# Changing a minibinder against a bacterial phosphotransferase

The target is phosphoenolpyruvate–glycerone phosphotransferase from Bacillales, or possibly one domain of it. Its site is a patch of helices and neighboring loops, faced by a helical binder of 64 residues.

Target sequence: MNYVGIVLVSHSSELVSGLKKLLIQVAPQVPIAVAGGTNENEIGTSAEKIKEAIESVYSAKGVAVFVDLGSALMNTELALEWLEGFDNIKIVDAPIVEGAYAGAVASGMGCTLESVLYDASEAKNLVKI

Starting binder: MSRRERRRAEREYRRELRRIIERAKREGGQSPAEAVRDAHERRRHDPLWRNFIFRESPRIEAML

Computed backbone of the complex, before any changes:
Amino acid sequence: MNYVGIVLVSHSSELVSGLKKLLIQVAPQVPIAVAGGTNENEIGTSAEKIKEAIESVYSAKGVAVFVDLGSALMNTELALEWLEGFDNIKIVDAPIVEGAYAGAVASGMGCTLESVLYDASEAKNLVKI
Amino acid sequence: MSRRERRRAEREYRRELRRIIERAKREGGQSPAEAVRDAHERRRHDPLWRNFIFRESPRIEAML
């Protein structure tokens, strides 16, 4: 069974590596890839890493892409341009931790991309207290 | 909604999920994971349910 793939984009390689470990605990069957840091592994983003991360988890179920900050959007959108011809790759507007967690849970249930995107985008309204 | 009302709803959701998972395991037709997905699809637009299912995900995964 294929699952909606999850890509975690961050200026910090350590941030997304740690987040992936958290998500695996609740979504062990979901393909999850990280794209953190520049090509030199410094603080920043790399469109090439983002493209490769998306390709590594891609299937007919699609991919949900999460970013740490809005400044990652330029390279993420550039990566999507390089993946012209791949359908169903969407960037989620949500806080990366809550959004990716809700998205990974939904993906692990076998939900469609549309449902994954809905749950992830609503994560900004989750209540901790 | 008060904290008391939220706690009551979460207890009901937890009981419902346990029943759904146990029935799926006992009967063997639909997998427990599929049963949980169907329950979520019925309730995913409810903010109290979403908050509950997110909080409970580690425990639910352990039960599957």
């Amino acid at each position: 069974m294929n699952y909606v793939g999850i890509v975690l984009v961050s200026h910090s390689s350590e941030l997304v590596s740690g987040l992936k470990k958290l998500l695996i605990q609740v979504a062990p069957q979901v393909p999850i890839a990280v794209a953190g840091g520049t090509n030199e592994n410094e603080i920043g983003t790399s469109a090439e890493k983002i493209k490769e991360a998306i390709e590594s988890v891609y299937s007919a179920k699609g991919v949900a892409v999460f970013v740490d900050l809005g400044s990652a959007l330029m390279n993420t959108e550039l990566a999507l341009e390089w993946l012209e011809g791949f359908d169903n790759i969407k960037i989620v507007d949500a806080p990366i931790v809550e959004g990716a967690y809700a998205g990974a849970v939904a993906s692990g249930m076998g939900c469609t991309l549309e449902s994954v995107l809905y749950d992830a985008s609503e994560a900004k309204n989750l209540v901790k207290i | 909604m008060s904290r008391r009302e939220r706690r009551r709803a979460e207890r009901e959701y937890r009981r419902e999920l346990r029943r759904i998972i146990e029935r799926a395991k006992r009967e063997g037709g639909q997998s427990p994971a599929e049963a949980v997905r169907d329950a979520h699809e019925r309730r995913r637009h409810d903010p109290l349910w979403r908050n509950f299912i997110f909080r409970e995900s580690p425990r639910i995964e352990a039960m599957l």

All structures and effects on binding here are computed estimates, untested by experiment. Each mutant is made from the best binder so far, the incumbent, and compared with it.

## Helix 2 and the target's Ser115

Binder Arg44, in helix 2, packs against target Ser115. What effect does changing arginine 44 to glutamine have on affinity?

Predicted affinity decreases. The mutant has no reliable docked structure, and the single original contact does little to explain why.

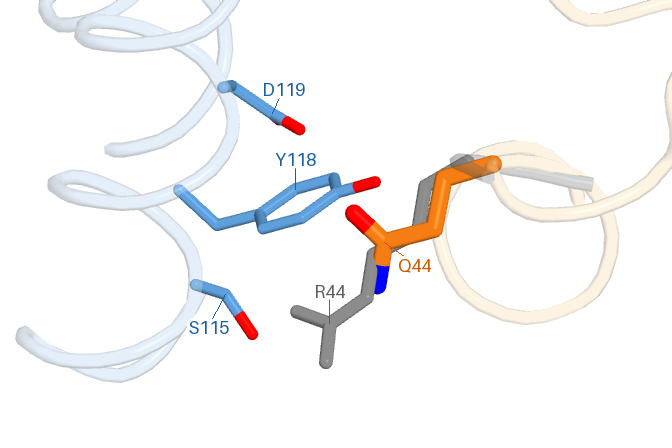
Arginine 44 to glutamine, overlaid on the incumbent's pose near target Ser115, Tyr118 and Asp119, with the old side chain gray, the new one orange and target residues blue. The close-ups each come from a single predicted structure, whose polar contacts are dashed; the text counts only contacts that most of the models share.

Binder Glu41 grazes target Cys111 and Ser115. Suppose glutamate 41 became isoleucine: would this be a poorer binder?

Yes, a poorer one is predicted, with no dependable placement on the target. A branched hydrocarbon may be ill suited to this partly polar spot.

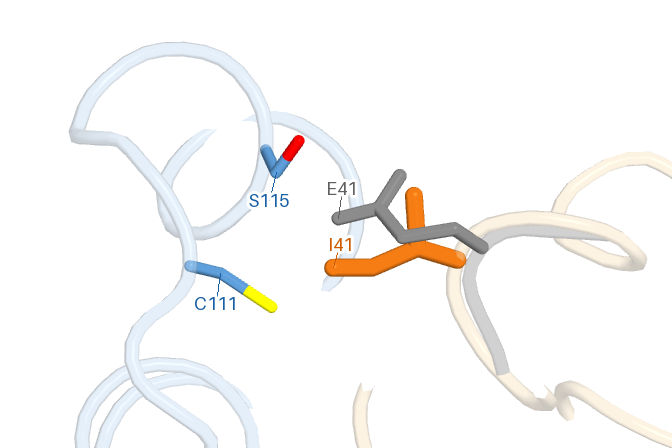
Glutamate 41 to isoleucine, overlaid on the incumbent's pose near target Cys111 and Ser115.

Binder Phe54, in helix 3, rests on target Tyr101, Ala102 and Leu126. What does phenylalanine 54 to leucine do to affinity, combined with glutamate 41 to histidine and arginine 44 to histidine beside target Ser115?

The combination lowers predicted affinity and leaves the docking uncertain. No one change can be blamed.

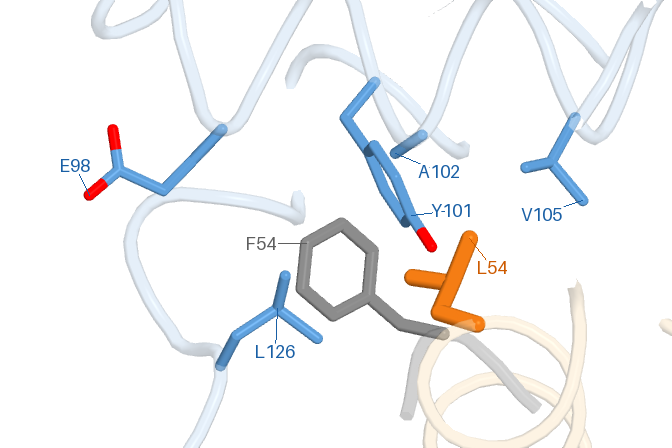
Phenylalanine 54 to leucine, with target Tyr101, Ala102 and Leu126.

How does arginine 44 to leucine, at the contact with target Ser115, look for binding?

Poor: modeled binding deteriorates, and no trustworthy complex emerges. Leucine cannot form hydrogen bonds through its side chain, but polar glutamine also lost, so polarity is not the whole explanation.

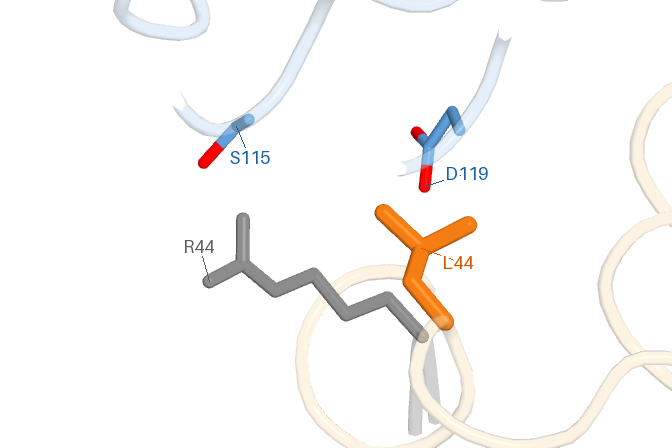
Arginine 44 to leucine, overlaid on the incumbent's pose near target Ser115 and Asp119.

## Helix 3 and the target's nonpolar patch

Binder Arg6, in helix 1, brushes target Ile129, and binder Glu61, in helix 3, packs on target Pro28. Does binding get worse or better with arginine 6 to asparagine, glutamate 61 to aspartate, and phenylalanine 54 to leucine beside target Tyr101?

Worse, the prediction suggests, with no settled pose. Both losing mutants with Leu54 carry other changes, so the value of the aromatic ring is only suspected.

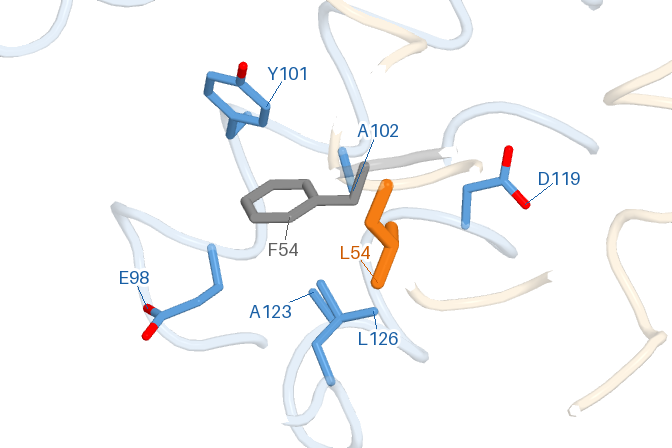
Phenylalanine 54 to leucine, overlaid on the incumbent's pose near target Tyr101, Ala102 and Leu126.

Binder Ser57 lies against target Val26 and Val105. Which is predicted to bind more strongly, the incumbent or the mutant with serine 57 to valine?

Neither: they are predicted to be about equivalent, and the incumbent stays. Val57 keeps only the Val105 contact, while binder Glu61 leaves target Pro28. Extra hydrocarbon here apparently buys nothing.

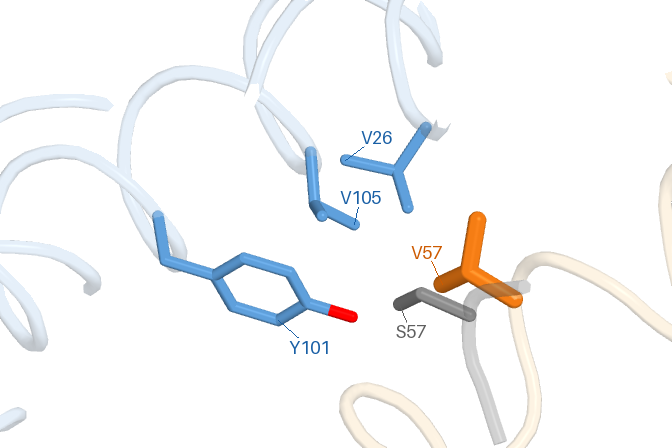
Serine 57 to valine, with target Val26, Tyr101 and Val105.

What is the effect on affinity of glutamate 61 to leucine, where the binder meets target Pro28?

Predicted affinity increases, and this mutant becomes the incumbent. Leu61 packs on target Val26, and a nonpolar side chain probably suits that neighbor better than a charge. Elsewhere, binder Arg3 and Phe54 gain contacts with target Ile129 and Glu98, respectively, and binder Arg55 hydrogen-bonds to the backbone of target Lys128.

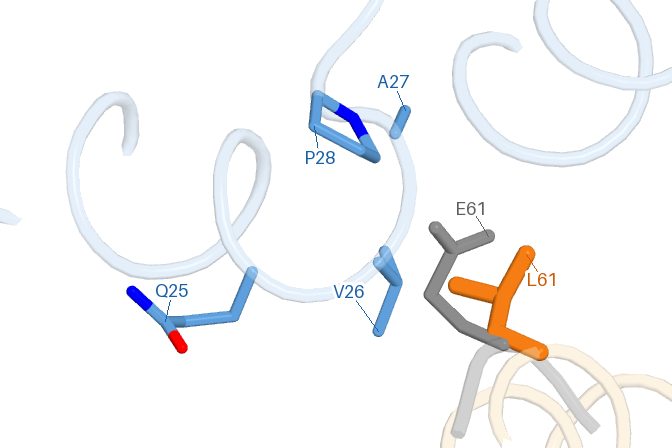
Glutamate 61 to leucine, with target Val26, Ala27 and Pro28.

## Around the target's Tyr118, Asp119 and Glu122

Binder Arg50, in helix 3, packs against target Glu122 and forms a salt bridge with it. Would arginine 50 to proline make a poorer binder?

Yes, a much poorer one by prediction, lacking any convincing pose. Proline removes the charge pair and may also distort the helix.

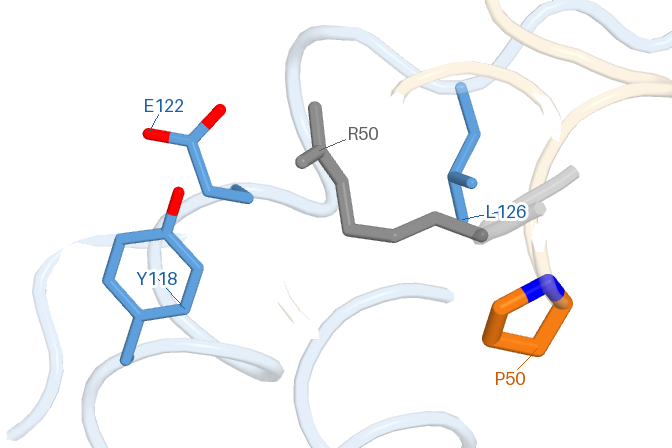
Arginine 50 to proline, overlaid on the incumbent's pose near target Tyr118, Glu122 and Leu126.

Binder Arg37 packs on target Met109 and Gly110. Binder Arg44 now touches target Ser115 and Tyr118, hydrogen-bonds to the Ser115 backbone and pairs with target Asp119. Binder Asn51 touches target Leu126 and Val127 and bonds to the latter's backbone. What do arginine 37 to tyrosine, arginine 44 to methionine and asparagine 51 to valine together do to affinity?

They lower predicted affinity sharply, and the complex cannot be placed reliably. Losing several polar groups at once is a plausible cause, though their shares are unknown.

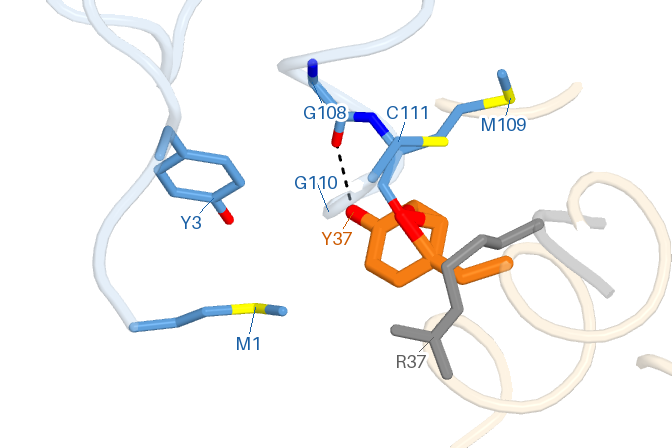
Arginine 37 to tyrosine, with target Met109, Gly110 and Cys111.

With binder Leu61 in place and Arg44 bonded to target Ser115 and Asp119, how does arginine 44 to glutamine look?

Very poor: computed binding deteriorates greatly, without a dependable pose. Losing the salt bridge may matter in this sequence, though that need not hold in others.

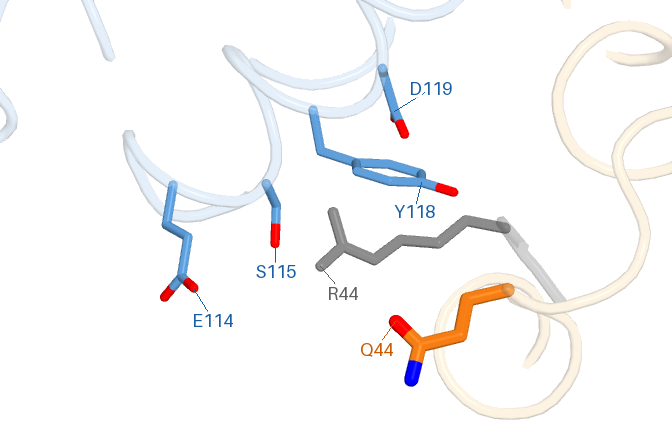
Arginine 44 to glutamine, overlaid on the incumbent's pose near target Ser115, Tyr118 and Asp119.

Does binding get worse or better with arginine 50 to isoleucine, replacing the partner of target Glu122?

Worse, according to the prediction. Ile50 only skims target Leu126. Binder Phe54 and Ser57 gain hydrogen bonds to target Tyr101, but these seem not to offset the lost salt bridge and the loss of helix 1 contacts with target Ile129.

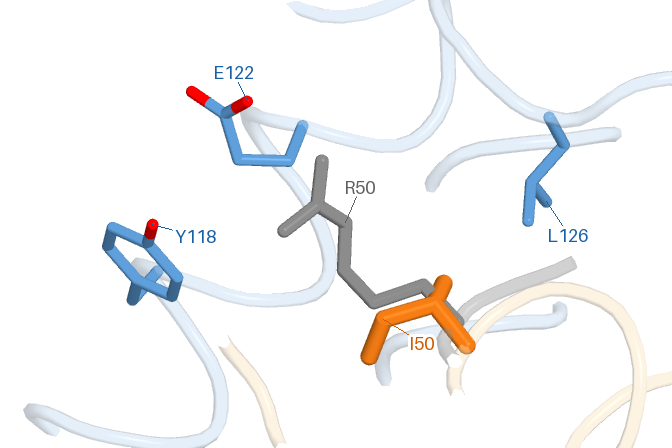
Arginine 50 to isoleucine, with target Tyr118, Glu122 and Leu126.

Which has the higher computed affinity, the incumbent with its salt bridge to target Glu122, or the mutant with arginine 50 to histidine?

The incumbent is predicted to be stronger. His50 makes only glancing contact with target Asp119, Glu122 and Leu126, and the packing of binder Phe54 shifts. Shorter and mostly uncharged, histidine is probably a weak substitute beside a carboxylate.

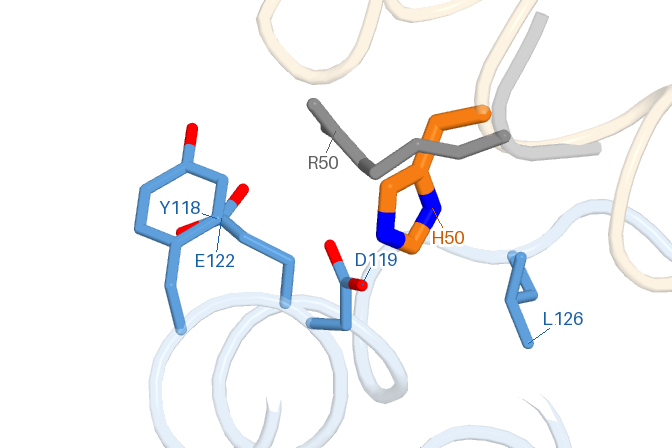
Arginine 50 to histidine, with target Asp119, Glu122 and Leu126.

Binder His45, in the loop after helix 2, packs on target Tyr118 and hydrogen-bonds to it. What effect does histidine 45 to leucine have?

Predicted affinity decreases, and the docking becomes uncertain. Leucine offers bulk but neither a ring nor a polar group, which this tyrosine may prefer.

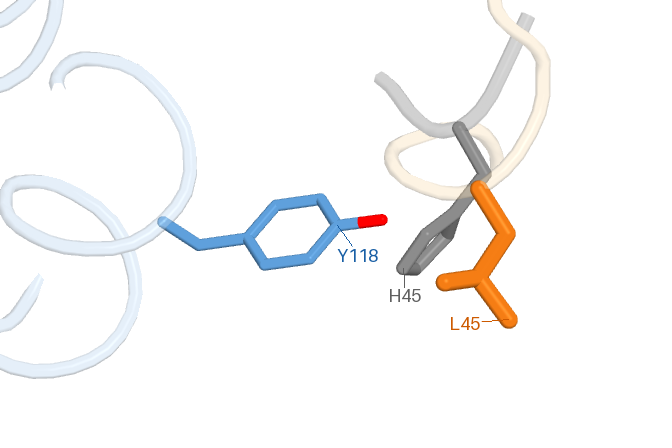
Histidine 45 to leucine, with target Tyr118.

## Across helices 2 and 3

Binder Ser57 now packs on target Tyr101. Would serine 57 to glycine make a poorer binder?

No, it is predicted to be about as good, so the incumbent remains. Gly57 hardly reaches target Tyr101 and Val105. Binder Leu61, however, gains target Ala27 and Gly108, and the backbone of binder Phe54 bonds to target Tyr101, perhaps compensating.

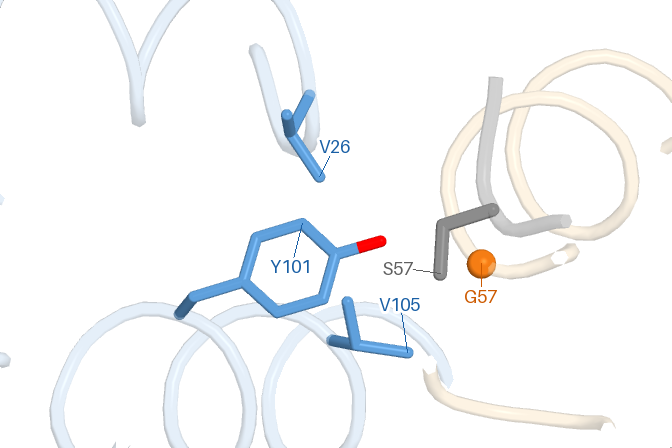
Serine 57 to glycine, with target Val26, Tyr101 and Val105.

Binder Arg44 engages target Ser115, Tyr118 and Asp119, binder Asn51 meets target Leu126 and Val127, and binder Ser57 touches target Tyr101. What do arginine 44 to glutamine, asparagine 51 to glutamine and serine 57 to glycine together do to affinity?

They raise predicted affinity greatly, and all three enter the new incumbent. Gln44 hydrogen-bonds to target Asp119 and to both the side chain and backbone of target Ser115. Gln51 keeps the bond to the backbone of target Val127, while Gly57 makes little contact. In helix 2, Val36 gains target Met109, and Glu41 gains target Cys111 and a bond to the backbone of target Thr112.

Alone, Gln44 lost and Gly57 was neutral, while Gln51 is untested by itself. The gain belongs to the combination, which may seat the helices slightly differently.

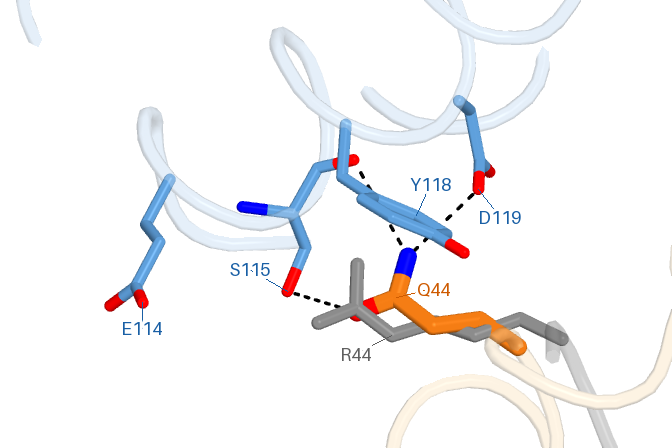
Arginine 44 to glutamine, with target Ser115, Tyr118 and Asp119.

Binder Ala33, in helix 2, just reaches target Met109. How does alanine 33 to valine look for binding?

Promising: modeled binding improves, and the change is kept. Val33 packs on target Met1, and binder His40 gains target Cys111 as binder Glu41 loses it. The larger side chain probably extends nonpolar packing at the interface's edge.

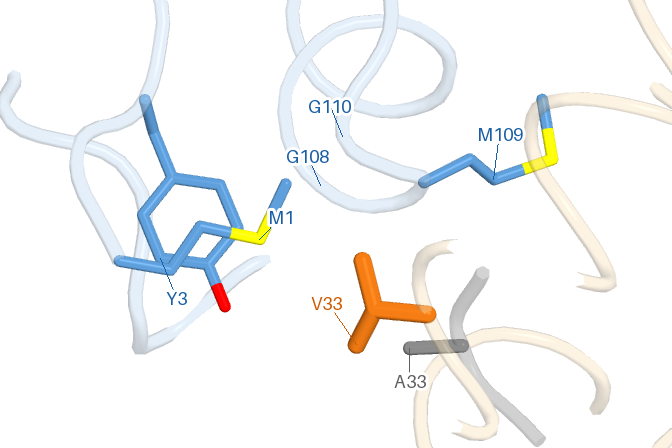
Alanine 33 to valine, with target Met1, Tyr3 and Met109.

Binder Phe54 packs on target Tyr101, Leu126 and Lys128, and its backbone bonds to that tyrosine. Does binding get worse or better with phenylalanine 54 to tyrosine?

Most likely neither, by prediction, so Phe54 stays. Tyr54 retains these contacts except the one with Lys128. The ring seems to do the same job, with no benefit from the hydroxyl.

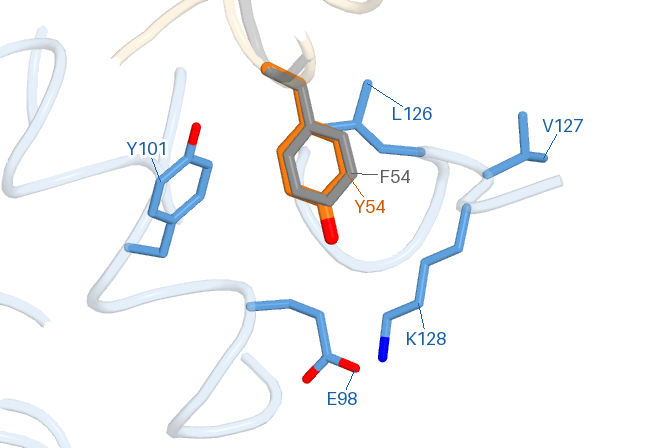
Phenylalanine 54 to tyrosine, with target Tyr101, Leu126 and Lys128.

Binder Arg50 now engages target Tyr118 as well as Glu122, binder Ile53 packs on target Met109, and binder Phe54 lies by target Tyr101. Which is predicted to bind more strongly, the incumbent or a mutant with arginine 50 to aspartate, isoleucine 53 to threonine and phenylalanine 54 to tyrosine?

The incumbent, by a wide predicted margin; the mutant finds no credible pose. Since Tyr54 alone was tolerated, suspicion falls on the other two changes. Asp50 could repel target Glu122, and Thr53 offers target Met109 less hydrocarbon.

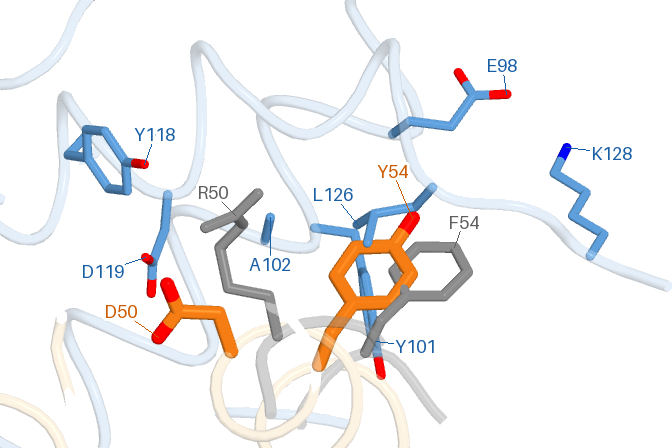
Phenylalanine 54 to tyrosine and arginine 50 to aspartate, overlaid on the incumbent's pose near target Tyr101, Tyr118, Asp119 and Leu126.

## What this target wants

The best design carries Val33, Gln44, Gln51, Gly57 and Leu61. It is predicted to bind far better than the starting binder, with a confidently modeled interface.

Final binder: MSRRERRRAEREYRRELRRIIERAKREGGQSPVEAVRDAHERRQHDPLWRQFIFREGPRILAML

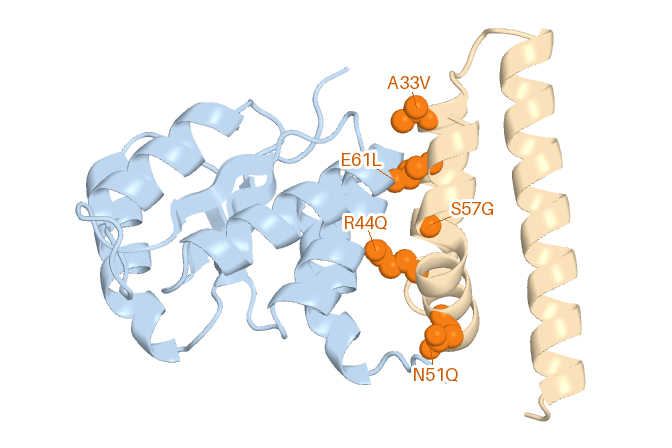
The final complex, with the target pale blue, the binder pale orange and side chains that differ from the start as orange spheres.

The predictions favor nonpolar packing on one side of the site. Binder Leu61 covers target Val26, Ala27, Val105, Gly108 and Met109, and binder Val33 reaches target Met1. Binder Val36, His40 and Ile53 also gather around target Met109. Either phenylalanine or tyrosine at binder position 54 suits target Tyr101 and Leu126, while position 57 tolerates serine, valine or glycine.

On the other side, they favor polar partners: binder Arg50 for target Glu122, His45 for target Tyr118, and Glu41 for target Thr112 and Ser115. Binder Gln44 serves target Ser115 and Asp119, but is favored only in company with Gln51, which bonds to the backbone of target Val127, and Gly57. They argue against replacing Arg50, putting hydrocarbon side chains at binder positions 41, 44 or 45, or exchanging Arg44 on its own.